The target is an R3H domain-containing protein from a Patescibacteria bacterium.

Target sequence: MDIHILTKEAETILTMMDIHVKDISVSTDPDLRITVLSIRISGTDQEIFTEQHNTLTRDFSLILKIILEKKHHYYKDVVVDINGDNQKLIDYTKEKAAIAVERVRFFDKPYEFGYLNAYERMLIHHYFKNIPELITESSGEGKDRRLTVKKKQS

Starting binder sequence: EELTLEEAKKYSPLLYRFYKTALKGVMKEPDEKIQKIRKERREQGFIQLAQEFKDEDIDPDEYIN

Predicted complex (target, then binder):
């Protein structure tokens, strides 16, 4: 039933704003094990979701998160992908995470990512949830916030 | 209905930001009559959504961890 709630709320927001939705589908990213809400938008609105480095898509994702939490008590993370524009960031983030895994395993030393925004850190944390011998840890604040991956101490 | 545009901006500044960016897409519409209709529809939609969802304390740059 979670699929119907996700698609219904997303469609409601977009159609009330008079944005033409061609279709909405739900899938699970196999590497991140996170729900992906894929939205096809047609017409003159296609480009607005790619402007300013996907800022509109991030804002929509946060609005949807608030509504799902308040209306449905749905607290799981959802990645929104509009017309495939967010998929490139997801793929690039997975590549960076995979490199970090290889580095930590080979050198047996903590690996610190360069600057990542909060959305990218969320994706990385999900990637490492599937790798039980490794742990991720964010430290610092604002622009100094960094994410480190290392072997779990046992 | 019950909220003015100015009240809705105060209730839901994140939703307002989304609405304002969405208006940029309407400005690409070459037919001025269609452009006006779409502007009005998006504004009304924003106002209706803002009646249900307050987001004034949400920082979009602190989404998670």
């Amino acid at each position: 039933m979670d699929i119907h709630i996700l698609t219904k709320e997303a469609e409601t927001i977009l159609t009330m704003m008079d944005i033409h939705v061609k279709d909405i589908s739900v899938s699970t990213d196999p590497d991140l094990r996170i729900t992906v809400l894929s939205i096809r938008i047609s017409g003159t609105d296609q480009e607005i979701f790619t402007e300013q480095h996907n800022t509109l898509t991030r804002d929509f994702s946060l609005i949807l998160k608030i509504i799902l939490e308040k209306k449905h008590h749905y607290y799981k993370d959802v990645v929104v992908d509009i017309n495939g524009d967010n998929q490139k960031l997801i793929d690039y983030t997975k590549e960076k995470a995979a490199i970090a895994v290889e580095r930590v395993r080979f050198f047996d030393k903590p690996y610190e990512f360069g600057y990542l925004n909060a959305y990218e850190r969320m994706l990385i944390h999900h990637y490492f949830k599937n790798i039980p011998e490794l742990i991720t840890e964010s430290s610092g604040e604002g622009k100094d916030r960094r994410l480190t991956v290392k072997k779990k101490q046992s | 209905e019950e909220l003015t545009l100015e009240e809705a901006k105060k209730y839901s500044p994140l939703l307002y930001r989304f609405y304002k960016t969405a208006l940029k897409g309407v400005m690409k519409e070459p037919d001025e009559k269609i452009q006006k209709i779409r502007k009005e529809r998006r504004e009304q939609g924003f106002i209706q959504l803002a009646q249900e969802f307050k987001d004034e304390d949400i920082d979009p740059d602190e989404y998670i961890n």

All structures and binding outcomes here are computed predictions, not measurements.

## Mutant 1

Q: What is the expected binding outcome of D61→N relative to the reference, meaning the best design so far (here, the starting binder)?

A: Binding likely improves. Binder loop residue D61 only grazes target A118, and the neutral asparagine has no steady contact, so the site itself does not explain the gain. Nearby, binder I64 gains packing on target R145, and binder N65 on target R121 and M122, while a little packing is lost elsewhere. This mutant becomes the reference.

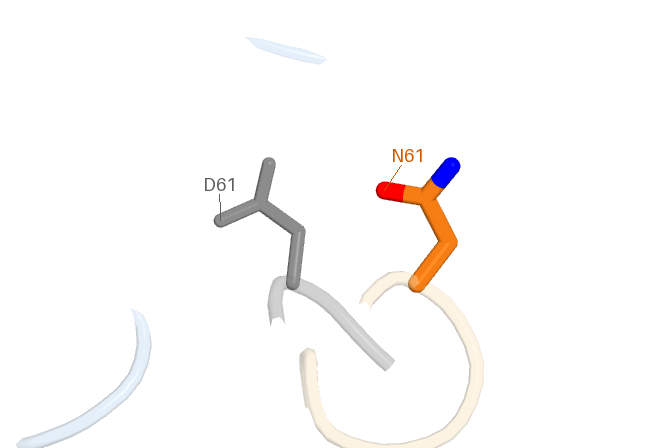
D61→N, with the old binder laid onto the new pose and the old side chain gray, the new one orange; target residues would be blue, but none is close enough to draw. Dashes in these pictures mark polar contacts in a single prediction; some don't hold up in repeat predictions, and the text doesn't count them.

## Mutant 2

Q: How does A22→L + D57→G stack up against the reference?

A: It is predicted to come out ahead. In binder helix 2, A22 hardly reaches target I48 and L56, whereas leucine packs against target M17, I19 and L56. In the loop, glycine gives up the salt bridge from binder D57 to target K70. Better filling of a hydrophobic patch plausibly outweighs that loss, though the pair does not separate the two effects. Both substitutions are carried forward.

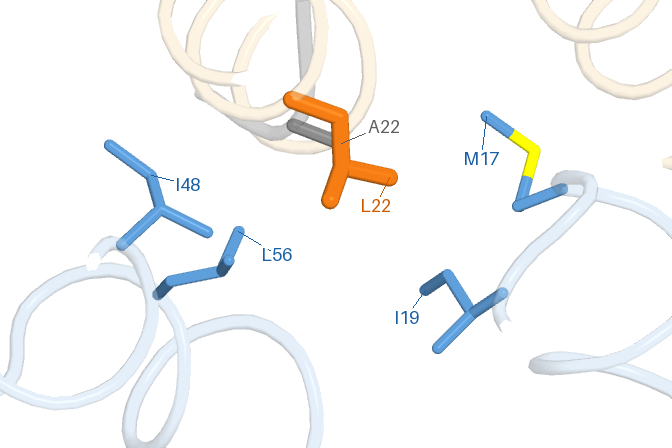
A22→L with target M17, I19, I48 and L56.

## Mutant 3

Q: Should L22→A + E29→Q be considered a gain-of-binding mutant?

A: No, it is predicted to lose binding. Back at alanine, binder position 22 no longer packs on target M17, I19 and L56. Binder loop residue E29 only brushes target T44, and glutamine makes no lasting contact. The lost leucine is the likelier cause, in keeping with mutant 2, but again it does not change alone. The reference stays.

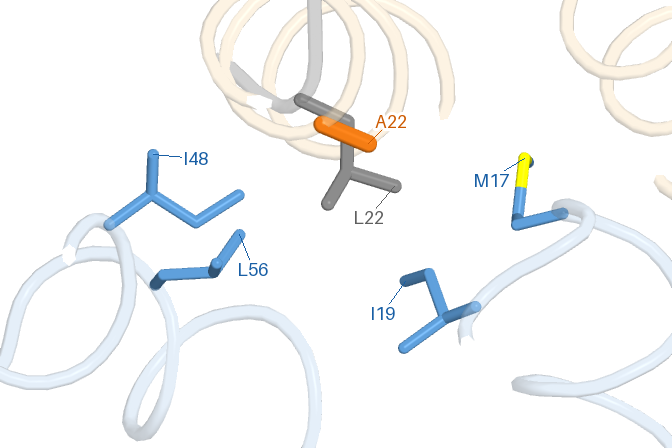
L22→A with target M17, I19, I48 and L56.

## Mutant 4

Q: What outcome is expected for G45→L + E62→L?

A: Binding is likely impaired. G45, in binder helix 3, just skims target M16 and M17. Leucine packs on both and on target I13, but binder Y19 loses target M17 and binder L22 loses target I19, which suggests that the added bulk displaces its neighbours. In the loop, leucine also removes the salt bridge from binder E62 to target K70. Neither substitution is kept.

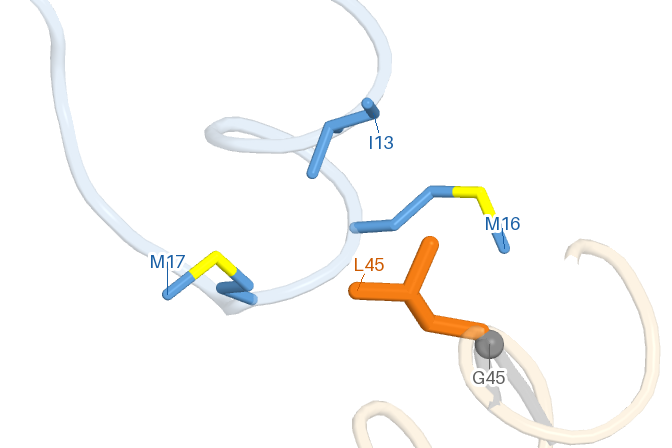
G45→L with target I13, M16 and M17, the old binder laid onto the new pose.

## Mutant 5

Q: Where does Y19→L + R42→E stand against the reference?

A: Far behind it, by prediction. In binder helix 2, leucine packs on target M17 as Y19 does. In helix 3, binder R42 hydrogen-bonds to the backbone of target M17 and D18, packs on both, and forms a salt bridge with target D45. Glutamate retains almost none of this and brings negative charge toward two aspartates. Binder R38 also loses its hydrogen bond to target T44. The charge reversal probably does most of the harm, and the pair is dropped.

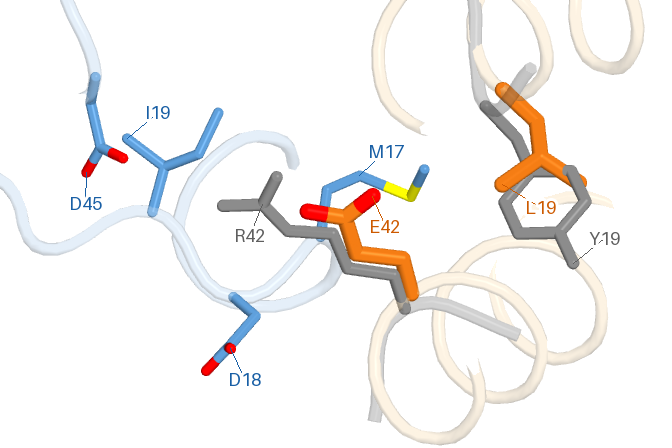
R42→E and Y19→L with target M17, D18, I19 and D45.

## Mutant 6

Q: Does F53→L count as a gain in binding?

A: No, the predicted effect is neutral. F53, in binder helix 3, rests on target I66 and I67, and the smaller leucine keeps only I67. A hydrophobic side chain seems sufficient here, even without a ring. The reference keeps phenylalanine.

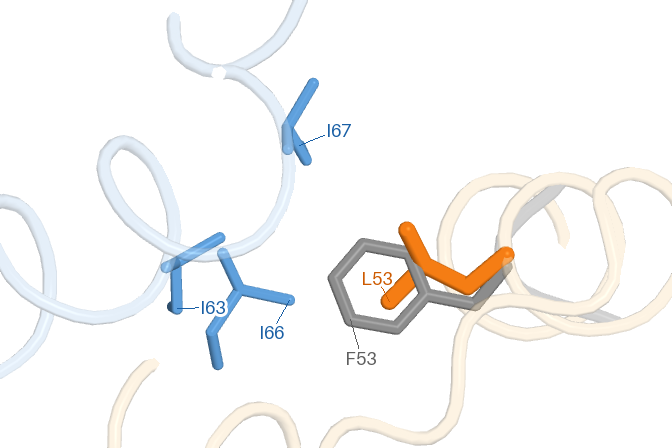
F53→L with target I63, I66 and I67.

## Mutant 7

Q: What is K28→H + I58→L expected to do to binding?

A: It is likely comparable to the reference. K28, in binder helix 2, forms salt bridges with target E47 and E51, and histidine hydrogen-bonds to the same two. At binder loop position 58, either isomer packs on target K70. Both sites keep their partners, which may be why little changes. Neither substitution is adopted.

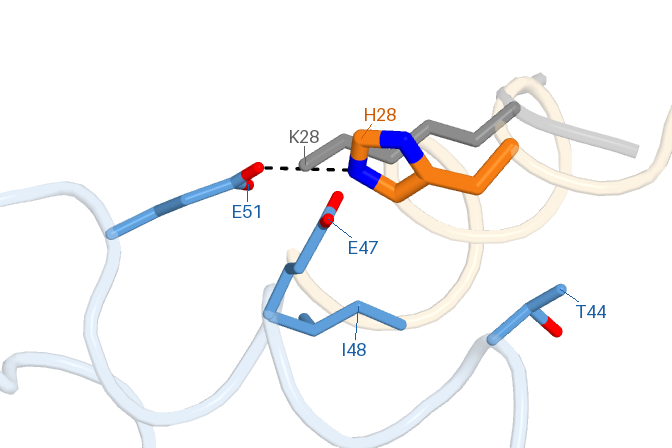
K28→H with target T44, E47, I48 and E51.

## Mutant 8

Q: How does E62→Q compare with the reference?

A: The two are predicted to be roughly level. Glutamine removes the salt bridge between binder loop residue E62 and target K70, with no steady contact in its place. That bridge appears dispensable, which points toward G45→L as the trouble in mutant 4. The reference is unchanged.

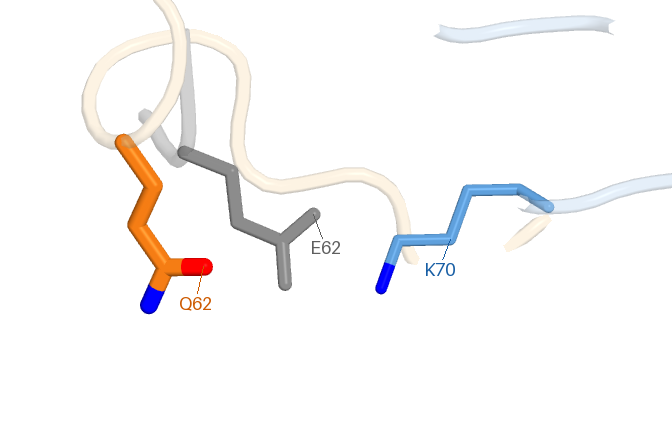
E62→Q with target K70.

## Mutant 9

Q: Is F18→Y + E62→L a gain-of-binding mutant?

A: No, binding is modelled as about the same. F18, in binder helix 2, sits among target M17, L56, D59, F60 and I63, and tyrosine keeps all but M17. Leucine at binder position 62 again forfeits the bridge to target K70. The largely hydrophobic pocket seems to tolerate a hydroxyl on the ring. Neither substitution is carried forward.

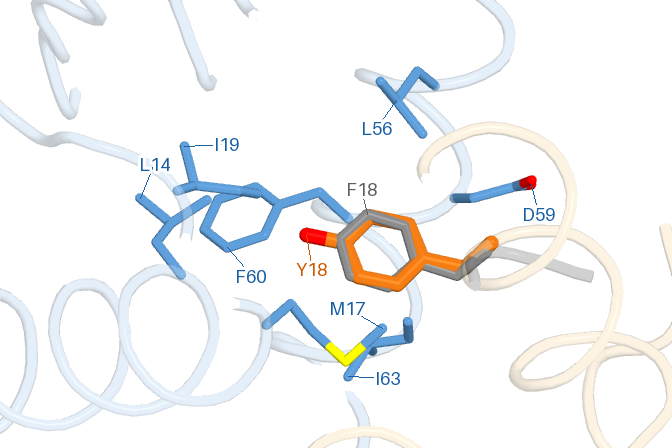
F18→Y with target L14, M17, I19, L56, D59, F60 and I63.

## Mutant 10

Q: What is the expected outcome of F18→W + I58→L?

A: It is likely on a par with the reference. Tryptophan keeps the contacts of binder F18, extends to target I13, L14 and I19, and hydrogen-bonds to the backbone of target L56. Binder position 58 still packs on target K70. The pocket accepts the larger ring, but the contacts do not explain why it brings no predicted gain. The reference stands.

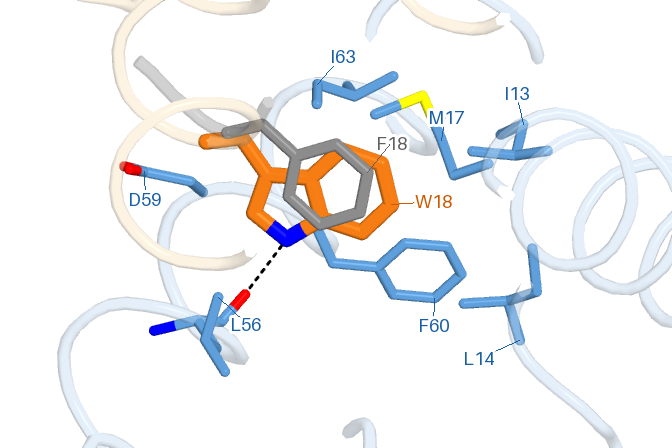
F18→W with target I13, L14, M17, L56, D59, F60 and I63.

## Mutant 11

Q: How does G45→T stack up against the reference?

A: It is predicted to fall behind. Where binder G45 makes only glancing contact, threonine packs on target M16 and M17 and hydrogen-bonds to the M16 backbone. Yet binder Y19 loses target M17, just as in mutant 4. Both a polar and a hydrophobic side chain bring this loss, suggesting that helix 3 lies too close to the target here for added bulk. Glycine stays.

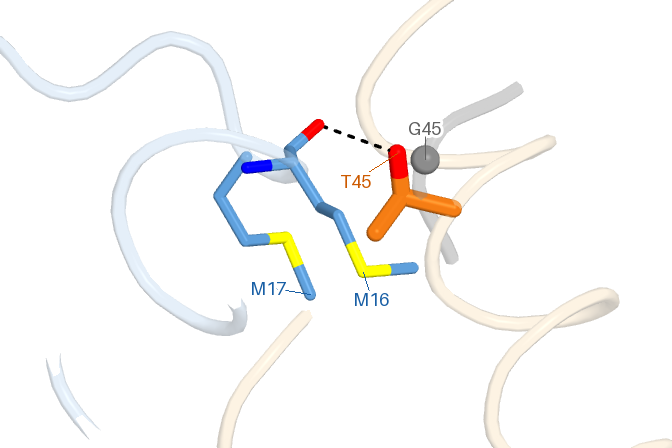
G45→T with target M16 and M17.

## Mutant 12

Q: Should L14→A + F18→I be considered a gain in binding?

A: No, a loss is predicted. Both substitutions shrink side chains in binder helix 2. Alanine keeps the contacts of binder L14 with target L62 and I63 but not D59. Isoleucine, unlike binder F18, fails to reach target F60 and I63. Binder Y19 and L22 also lose packing. An underfilled hydrophobic interface is a reasonable explanation, although neither substitution can be singled out. Both are discarded.

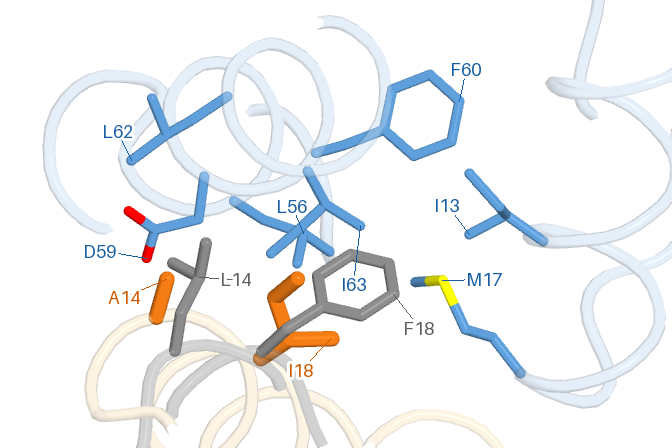
F18→I and L14→A with target I13, M17, L56, D59, F60, L62 and I63.

## Mutant 13

Q: What binding outcome is expected from K24→R + F53→W?

A: It is likely similar to the reference. K24, in binder helix 2, scarcely meets target I48 and Q52, while arginine packs on I48 and forms a salt bridge with target E51. Tryptophan at binder position 53 adds target I63 to I66 and I67, while binder Y63 loses target L62. As in mutant 6, position 53 seems indifferent to the size of its hydrophobic group. The pair is not retained.

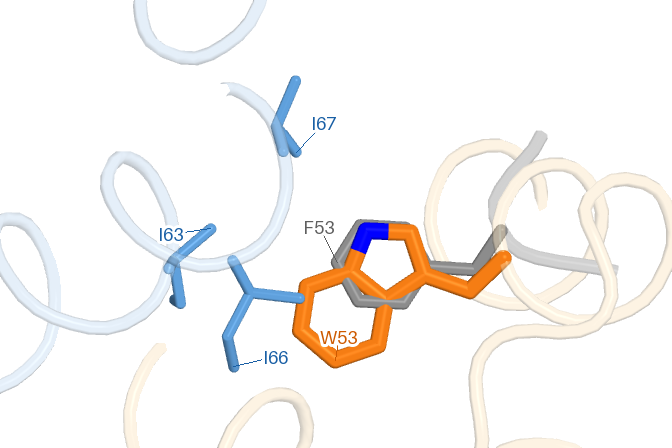
F53→W with target I63, I66 and I67.

## Mutant 14

Q: Where does E52→Y + Y63→K stand against the reference?

A: Ahead of it, by prediction. E52, in binder helix 3, only grazes target M16. Tyrosine packs on target M16 and I67 and hydrogen-bonds to target E9 and K71. In the loop, lysine gives up the packing of binder Y63 on target L62 and I66. Elsewhere, binder L49 and F53 gain packing, while binder K28 and R41 each lose a salt bridge.

The new tyrosine is the more plausible source of the gain, since its ring suits the hydrophobic surface and its hydroxyl the charged border, but it is not tested alone. Both substitutions enter the reference.

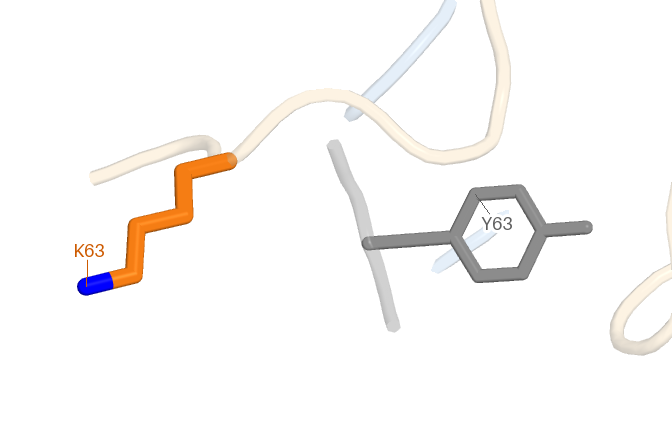
Y63→K, with the old binder laid onto the new pose and no target residue near enough to draw.

## Mutant 15

Q: Does L15→R qualify as a gain-of-binding mutant?

A: No, it is expected to lose binding. In binder helix 2, arginine packs on target I63 as L15 does, but brings a charge to a hydrophobic contact, which may be the cost. Along the helix, binder T21 loses target Q52 and binder L22 loses target F49. Binder K28 and R41 regain salt bridges, apparently without compensating. Leucine stays.

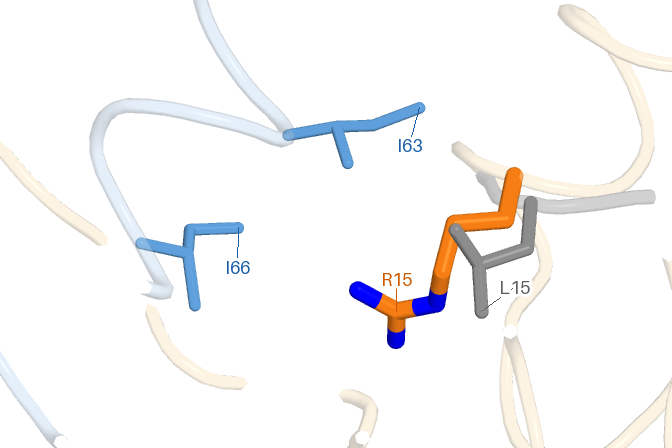
L15→R with target I63 and I66.

## Mutant 16

Q: What is the expected outcome of E56→N?

A: It is likely comparable to the reference. E56, in binder helix 3, packs on target K71 and forms a salt bridge with it. Asparagine keeps only the packing, so this charge pair seems to add little. The substitution is not kept.

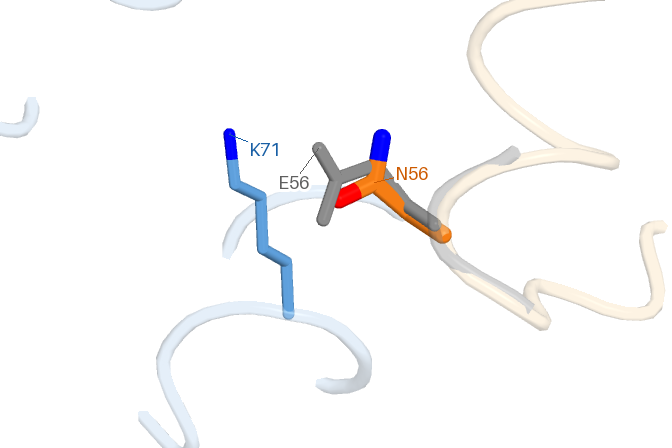
E56→N with target K71.

## Mutant 17

Q: How does L15→R + Y19→L compare with the reference?

A: It is predicted to trail. Arginine at binder position 15 again lies against target I63, and binder T21 and L22 lose the same contacts as in mutant 15. Leucine at binder position 19 now hardly reaches target M17, where tyrosine packs. L15→R alone is already unfavorable, so the part played by Y19→L is unclear. The reference stays.

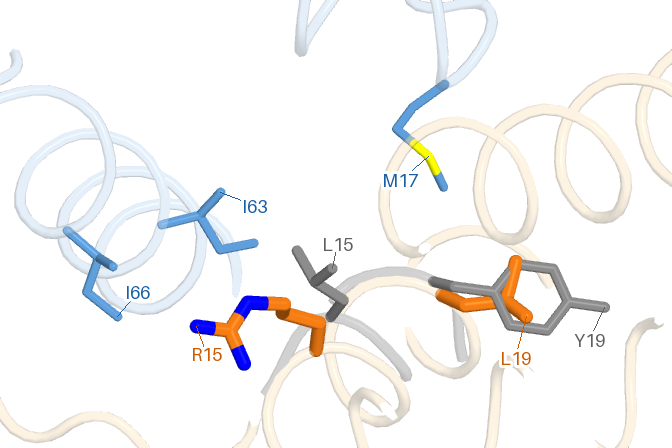
L15→R and Y19→L with target M17, I63 and I66.

## Mutant 18

Q: Should K28→V be considered a gain-of-binding mutant?

A: No, predicted binding is neutral. Binder K28 has a salt bridge to target E51 in this reference, and the short, nonpolar valine makes no steady contact. Together with mutant 7, this suggests that helix 2 needs no charge here. The reference is unchanged.

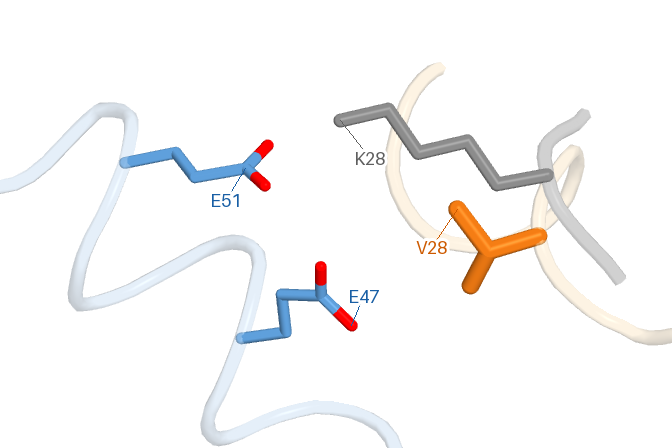
K28→V with target E47 and E51.

## What the target wants

Q: Which design is best overall?

A: Mutant 14, which carries A22→L + E52→Y + D57→G + D61→N + Y63→K. It is predicted to bind far better than the starting binder, and its modelled interface is confident.

Final binder sequence: EELTLEEAKKYSPLLYRFYKTLLKGVMKEPDEKIQKIRKERREQGFIQLAQYFKDEGIDPNEKIN

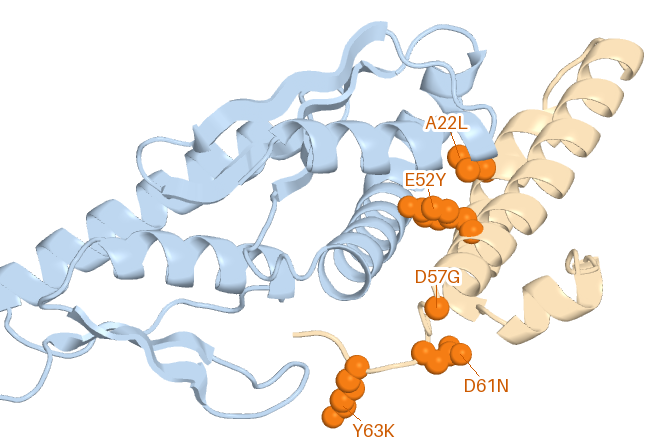
The final complex, with the target pale blue, the binder pale orange and side chains that differ from the start as orange spheres.

Q: What do the predictions favor in a binder for this target?

A: They favor hydrophobic coverage of target M16, M17, I19, L56, F60, I63 and I67. In binder helix 2, that means leucine at 14, 15 and 22 and an aromatic ring at 18, where phenylalanine, tyrosine and tryptophan fare alike. In helix 3, L49 covers the target methionines, position 53 accepts hydrophobic side chains of varied size, and Y52 combines packing with hydrogen bonds to target E9 and K71. The evidence for positions 14, 18, 22 and 52 comes from paired substitutions, and L49 is never varied.

The main polar anchor appears to be binder R42, beside R38, facing target D18 and D45. The salt bridges from binder positions 28, 56 and 62 can each be removed with little predicted effect.

The predictions argue against an acidic residue at binder position 42, arginine at 15, shrinking the hydrophobic side chains of helix 2, and adding bulk at G45, even when that bulk makes new contacts.